# Fitting a nanobody to a DUF5619 domain-containing protein

A binding site that places hydrophobic side chains beside acidic ones poses two problems: nonpolar surface must be covered, and any carboxylate shielded from water needs a polar partner. Our target, a bacterial DUF5619 domain-containing protein, presents such a site across its strands and neighboring loops. All structures and binding outcomes here are computed, not measured.

Target sequence: MKEIEIHTESAPDDYHAAQQIADEIAEKELGEFMLLSWYDKDRDFEAPQHSSECHLDSAIPGYVDYGHNHGAILKIDIDYGRFVYFYRGLDDTQDNEHIFDI

Starting nanobody: QVQLQESGGGLVQAGGSLRLSCAASERTSSIKVMGWFRQGPGKEREFAAAITLKRGSTYYADSVKGRFTISRDNDKNTVYLQMNSLKPDDTAVYYCAASGRPLSVLMPFEEFYDYWGQGTQVTVSS

Predicted complex (target, then binder):
């Protein structure tokens, strides 16, 4: 899995603004992509959420575990863990339906 | 602003078929994902199906998988939902939805979608 660290000159206002930065990098690295999971330190919020308590105490955060288990190939870390995003590429040969558990 | 117009709803007997259409009012280049949600009587609105407009990748809720097929016609800015083997439990208002956001794990959730149609009623009688 490739890991990219970005240290912004002008801090993004929130995770939406940071995601725009991360998504541009992900497009350059992967072409078409899917955002799998992320962490927003400002709110102490991770997505997707498992049960609200399940990963705060563990050695591996839930958003990290989710990204790894769903085929993450790119991690983008903005401003020393302030906003962290996990991505995978899209391709025609894989069944993406497993990713959503719907 | 994108406006979505659904059509094709109606009354059908169990085991029957319907085809829903959703036409978008503007170019699909700003829209990346289109899909269908449904709301049955006394239930919360739930995801049914979605398609990415560029690649055409499709996604289905387990409750409709194998019975429903989503497709797109980018030249007409339209998506379709072919609903086969309909059951009374499929009775719902079906809403078309669209998103300009890159695909993410939020795709099955309403917050991912920026544009919504008014809905079309599908009633499946036994």
């Amino acid at each position: 899995m490739k890991e990219i660290e970005i240290h912004t000159e002008s801090a993004p206002d929130d995770y939406h603004a940071a995601q725009q930065i991360a998504d541009e990098i992900a497009e350059k690295e992967l072409g078409e992509f899917m955002l799998l999971s992320w962490y927003d330190k400002d709110r102490d919020f991770e997505a997707p959420q498992h049960s609200s308590e399940c990963h705060l105490d563990s050695a591996i955060p839930g958003y990290v575990d989710y990204g790894h288990n769903h085929g993450a190939i790119l991690k983008i870390d903005i401003d020393y863990g302030r906003f962290v995003y996990f991505y995978r590429g899209l391709d025609d040969t894989q069944d993406n339906e497993h990713i959503f558990d719907i | 602003q994108v406006q979505l117009q659904e059509s094709g709803g109606g009354l059908v007997q169990a085991g029957g078929s319907l085809r829903l259409s959703c036409a978008a009012s503007e170019r699909t280049s700003s829209i990346k994902v289109m899909g269908w949600f449904r709301q049955g009587p006394g239930k919360e609105r739930e995801f049914a199906a979605a398609i990415t407009l560029k690649r055409g990748s499709t996604y289905y809720a387990d409750s409709v998988k194998g019975r429903f097929t989503i497709s797109r016609d980018n030249d007409k800015n339209t998506v379709y939902l072919q609903m086969n083997s309909l059951k009374p439990d499929d009775t719902a208002v079906y809403y078309c939805a669209a998103s300009g956001r890159p695909l993410s794990v939020l795709m099955p959730f309403e917050e991912f979608y920026d544009y919504w149609g008014q809905g079309t009623q599908v009633t499946v009688s036994s």

Numbering runs sequentially along each chain, without an antibody convention. Initially, the binder's CDR3 residues Leu103 and Val105 form backbone hydrogen bonds with target Leu35, while CDR2 reaches the target's loops. Each variant is built from, and compared with, the best design so far, called the incumbent.

## Y59F/M107F

Predicted binding increases with Y59F/M107F. In CDR2, Tyr59 lies against target Asn96 and Phe100, whereas Phe59 meets target Met34, Leu90, Asn96 and Ile99. In CDR3, Phe107 keeps methionine's contact with target Phe100 and adds Met34 and Ile99. Binder Thr52 also gains a hydrogen bond to target Glu32. Fuller hydrophobic coverage plausibly helps, though neither substitution is isolated. Both carry forward.

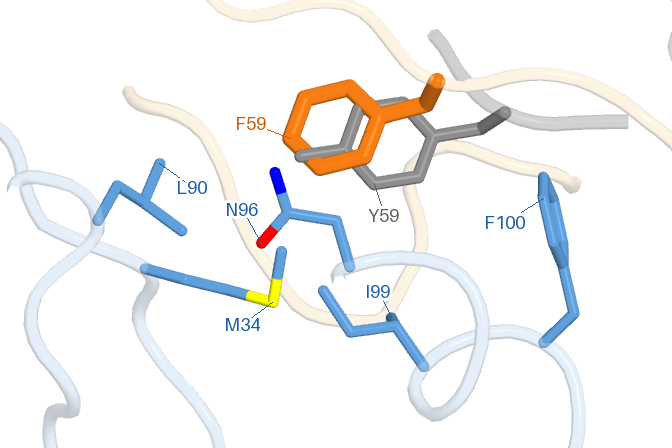
Y59F, with the old side chain gray, the new one orange, and target Met34, Leu90, Asn96, Ile99 and Phe100 blue. Here and below, any dashes link polar atoms that lie close in one sampled model; the discussion ignores those that don't recur across predictions.

## S57A/F107Y

According to the prediction, S57A/F107Y makes the binder about as good at holding the target. In CDR2, Ala57 loses serine's hydrogen bond to target Glu32 and only grazes Leu90. Binder Tyr107 retains target Met34 and Ile99 but releases Phe100. These losses appear tolerable, and the incumbent stays.

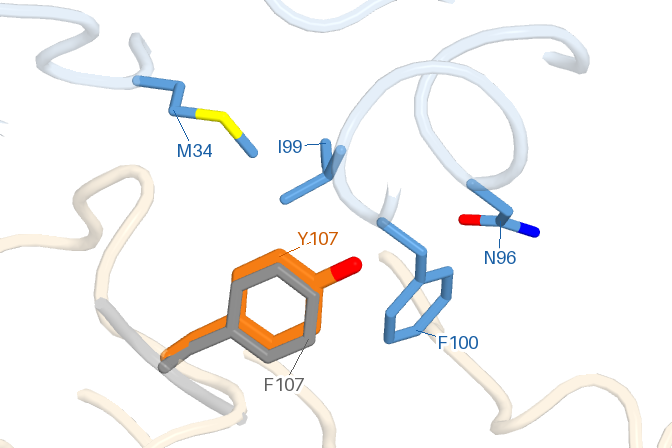
F107Y beside target Met34, Ile99 and Phe100.

## R55H/F59I

With R55H/F59I, the modelled complex seems about as tightly bound. In CDR2, His55 trades arginine's salt bridge to target Asp91 for a hydrogen bond to target Glu27. Binder Ile59 leaves phenylalanine's partners for target Phe100. The new contacts may offset those lost, and neither substitution is kept.

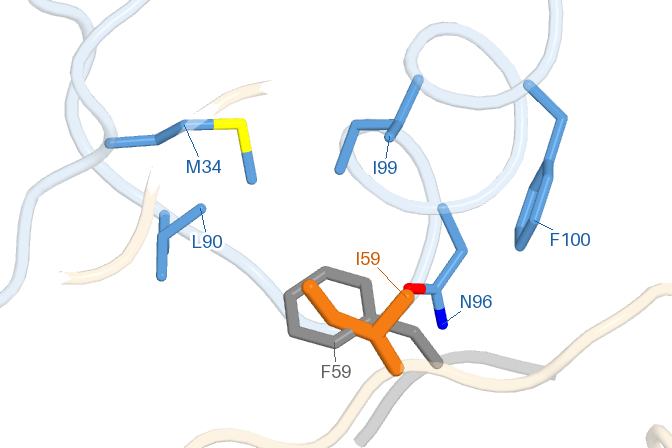
F59I among target Met34, Leu90 and Phe100.

## P102N/S104R

The P102N/S104R variant's engagement is predicted to fade. These CDR3 positions keep their contacts with target Phe33 and Leu35 and add hydrogen bonds to target Asp23 and Gln19, respectively. However, binder Leu106 loses target Trp38. The extra bonds may not repay the loss of packing and of proline's rigidity.

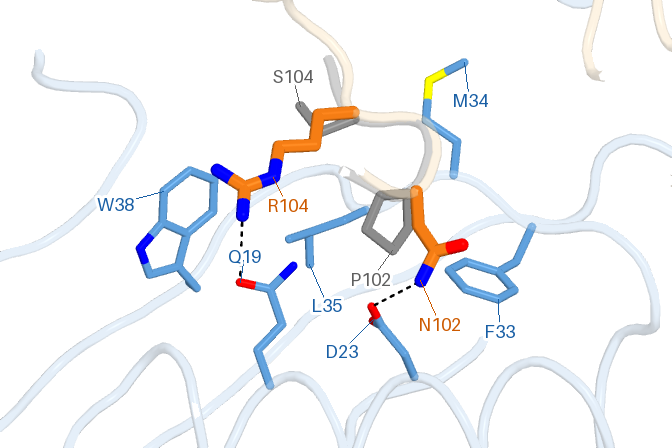
P102N/S104R with target Gln19, Asp23, Phe33, Leu35 and Trp38.

## T52K/R55H

The computed affinity of T52K/R55H declines relative to the incumbent. In CDR2, Lys52 gives up threonine's hydrogen bond and packing with target Glu32, while binder His55 lacks the bridge to target Asp91. CDR3 also loses contacts with target Phe33 and Leu90. Because R55H is tolerated alongside F59I, suspicion falls on the long lysine, despite its complementary charge.

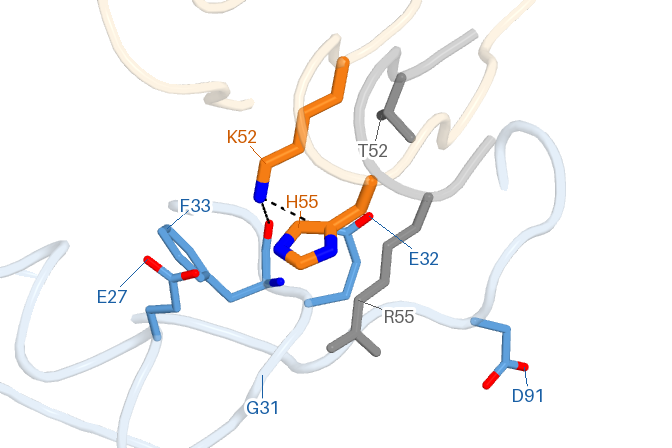
T52K/R55H near target Glu32, Phe33 and Asp91.

## S57N/L103M

Carrying S57N/L103M, the binder improves in predicted binding. Its Asn57 preserves serine's hydrogen bond to target Glu32 and also reaches Leu90. In CDR3, Met103 reproduces leucine's packing against target Met34 and Leu90 and its backbone bond to Leu35. Binder Phe107 loses target Ile99. Asparagine's reach or methionine's flexibility could explain the gain, and both join the incumbent.

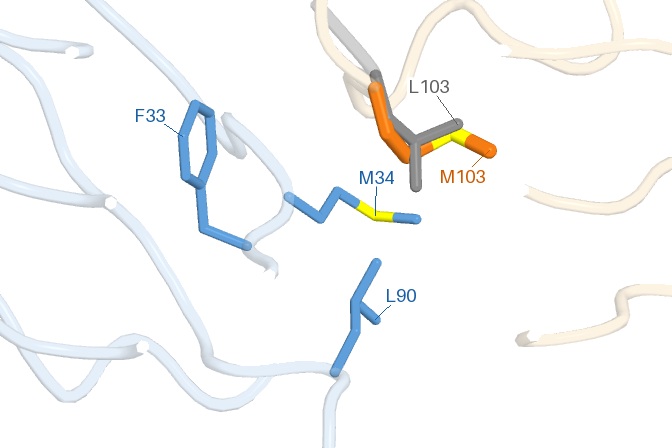
L103M beside target Phe33, Met34 and Leu90.

## G56E/S104P

Predicted binding decreases sharply with G56E/S104P, and the variant cannot be placed reliably. In the incumbent, CDR2's Gly56 skims target Glu32 and CDR3's Ser104 rests on target Leu35. Glutamate might repel the nearby acid, and proline might distort the backbone pairing.

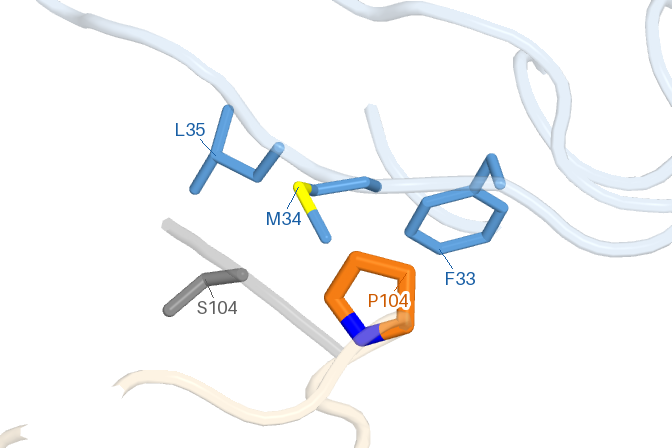
S104P laid onto the earlier design's pose, with target Phe33, Met34 and Leu35.

## T52R/G56K

The prediction makes T52R/G56K far worse at holding the target. No trustworthy arrangement emerges, so the new contacts are unknown. Binder Thr52 and Gly56 both sit by target Glu32, where two long cations may fit poorly and disrupt threonine's hydrogen bond.

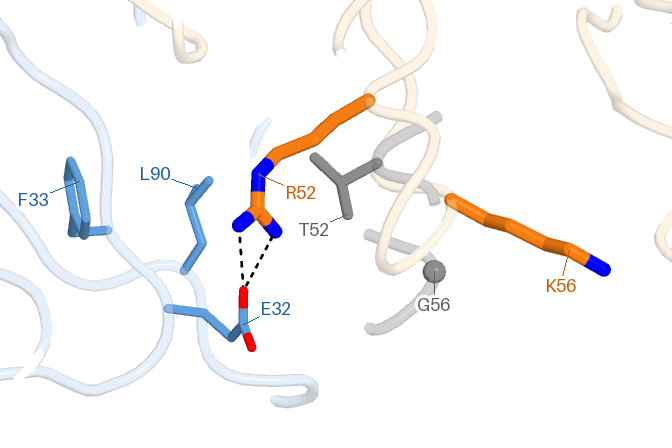
T52R/G56K with target Glu32, Phe33 and Leu90.

## N57L/P102I

With N57L/P102I, the modelled complex seems much more loosely bound, and its geometry is uncertain. Leucine cannot reproduce binder Asn57's hydrogen bond to target Glu32, and isoleucine replaces the proline lying against target Phe33. Since Ala57 is tolerated in an earlier binder, the missing bond alone is an unlikely explanation.

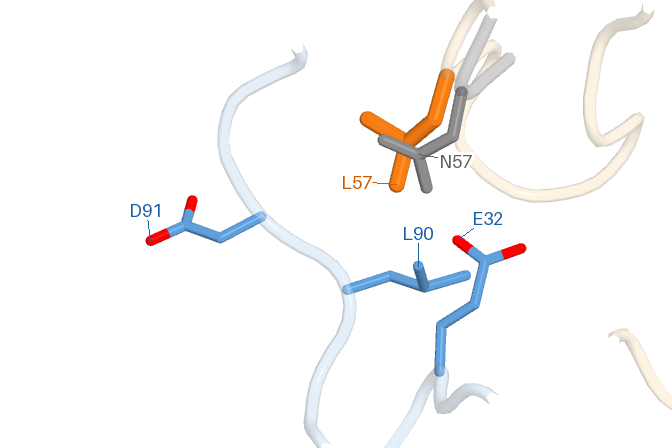
N57L near target Glu32, Leu90 and Asp91.

## K54R/S104T

The K54R/S104T variant's engagement is expected to intensify. In CDR2, Lys54's salt bridge to target Glu27 gives way to glancing arginine contacts with target Glu27, Gly31 and Glu32. Binder Thr104, like serine, rests on target Leu35. The contacts do not explain the gain, although threonine's preference for extended backbones might contribute. This variant becomes the incumbent.

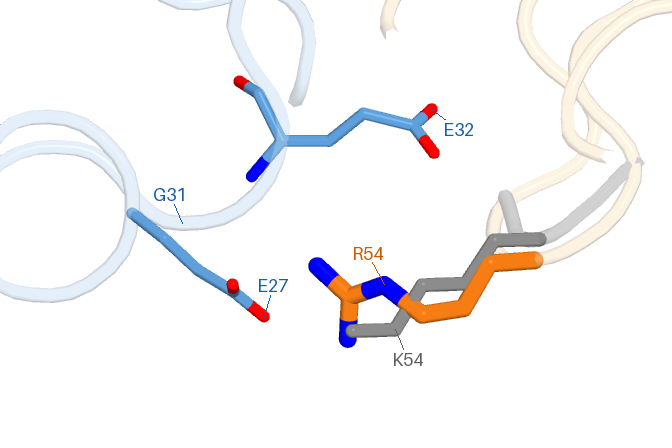
K54R beside target Glu27, Gly31 and Glu32.

## R55S/T104L

The computed affinity of R55S/T104L falls far below the incumbent's, leaving no dependable structure. Serine cannot supply binder Arg55's salt bridge to target Asp91, and leucine may crowd threonine's place against target Leu35. R55H/F59I manages without that bridge, so its loss is probably not the whole cause.

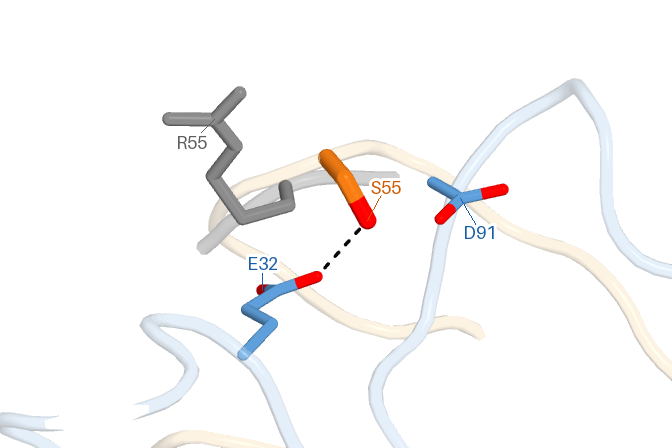
R55S with target Glu32 and Asp91.

## G56I/N57Y

Carrying G56I/N57Y, the binder is impaired in predicted binding. Its Ile56 finds no lasting partner, while its Tyr57 exchanges asparagine's hydrogen bond to target Glu32 for bonds to target Leu90 and Asp91. Binder Arg54 gains a salt bridge to target Glu32, but binder Thr52 loses its hold there. The added bulk may unseat CDR2.

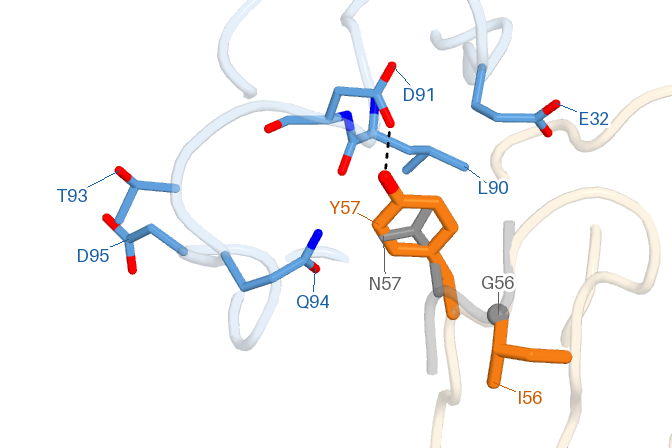
G56I/N57Y near target Glu32, Leu90 and Asp91.

## N57S/F107S

Predicted binding drops steeply with N57S/F107S, and no reliable placement is found. Earlier incumbents accommodate Ser57, which points toward binder position 107: a small hydroxyl side chain probably cannot replace the ring covering target Met34.

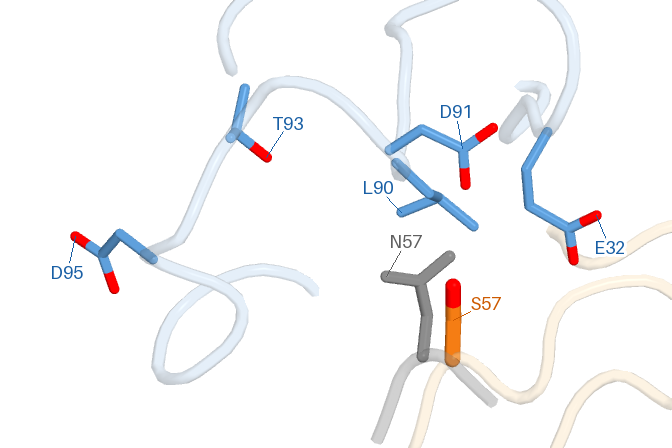
N57S beside target Glu32, Leu90 and Asp91.

## T52V/R54S

According to the prediction, T52V/R54S weakens the binder's hold. Its Val52, similar to threonine in shape but lacking the hydroxyl, leaves target Glu32 for Leu90. Binder Ser54 gains a hydrogen bond to that glutamate, but binder Asn57 loses its own, and binder Phe59 and Met103 lose target Leu90. Threonine's hydroxyl may therefore help position the surrounding interface.

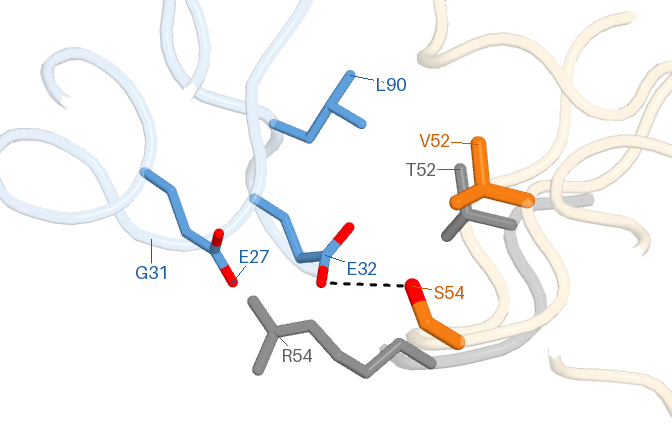
T52V/R54S with target Glu27, Gly31, Glu32 and Leu90.

## V105E/F107I

With V105E/F107I, the modelled complex seems far looser, and the binder shifts. In CDR3, Glu105 keeps valine's packing against target Leu36 and Tyr66 and hydrogen-bonds to target Tyr66 and His70, but loses the backbone bond to target Leu35. Binder Ile107 moves from target Met34 to Phe100, while binder Thr58 pairs with the backbone of target Asn96 and His98. These additions apparently cannot compensate for a poorer fit along the strand.

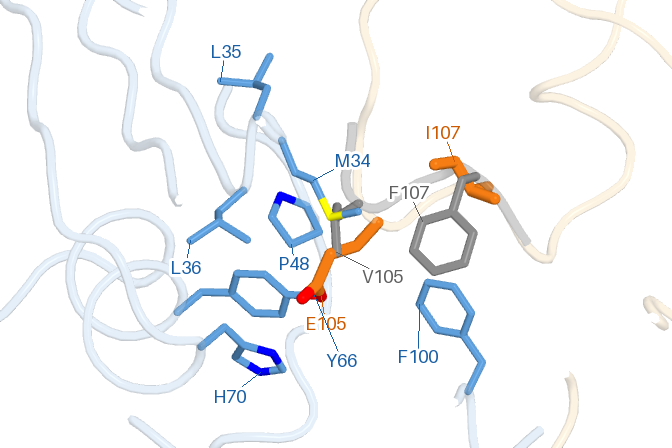
V105E/F107I among target Met34, Leu35, Leu36, Tyr66, His70 and Phe100.

## G56A/T58I

The computed affinity of G56A/T58I is on par with the incumbent's. Binder Ala56 lacks glycine's faint contact with target Glu32. Also in CDR2, Thr58 only brushes target Asn96, and Ile58 likewise brushes target His98 and Phe100. Such peripheral contacts seem to matter little, and the incumbent stays.

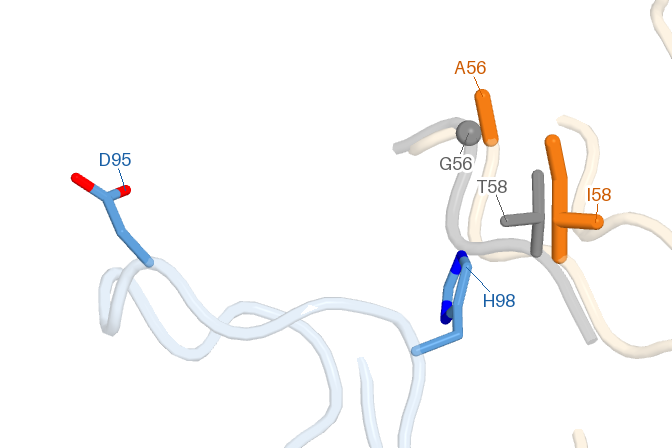
G56A/T58I near target Asp95 and His98.

## Y59F/M107F/S57N/L103M/K54R/S104T

The best design carries these six substitutions. It is predicted to bind far better than the starting nanobody, with moderate confidence in the modelled interface.

Final sequence: QVQLQESGGGLVQAGGSLRLSCAASERTSSIKVMGWFRQGPGKEREFAAAITLRRGNTFYADSVKGRFTISRDNDKNTVYLQMNSLKPDDTAVYYCAASGRPMTVLFPFEEFYDYWGQGTQVTVSS

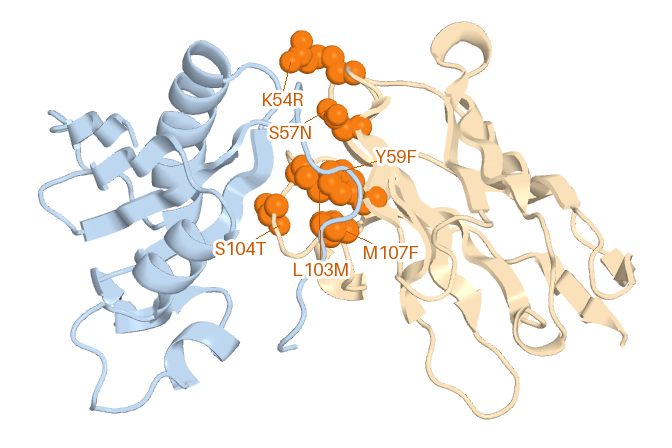
The final complex, with the target pale blue, the binder pale orange and side chains that differ from the start as orange spheres.

For this target, the predictions favor a CDR3 whose Met103 and Val105 pair with the backbone of target Leu35, surrounded by nonpolar packing. Binder Pro102 covers target Phe33, binder Val105 meets target Leu36 and Tyr66, and binder Leu106 meets target Trp38. The binder's Phe59 and Met103 share target Met34 and Leu90, with an aromatic ring at binder position 107 also covering that methionine.

At the acidic edge, they favor compact hydrogen-bond donors, binder Thr52 and Asn57, facing target Glu32, while the seemingly more replaceable Arg55 pairs with target Asp91. Small side chains suit binder positions 56 and 104.

Because substitutions come in pairs, individual warnings remain inferences. The predictions disfavor replacing binder Thr52 or Pro102, placing bulk at 56, 57 or 104, and introducing proline at 104, glutamate at 105 or serine at 107.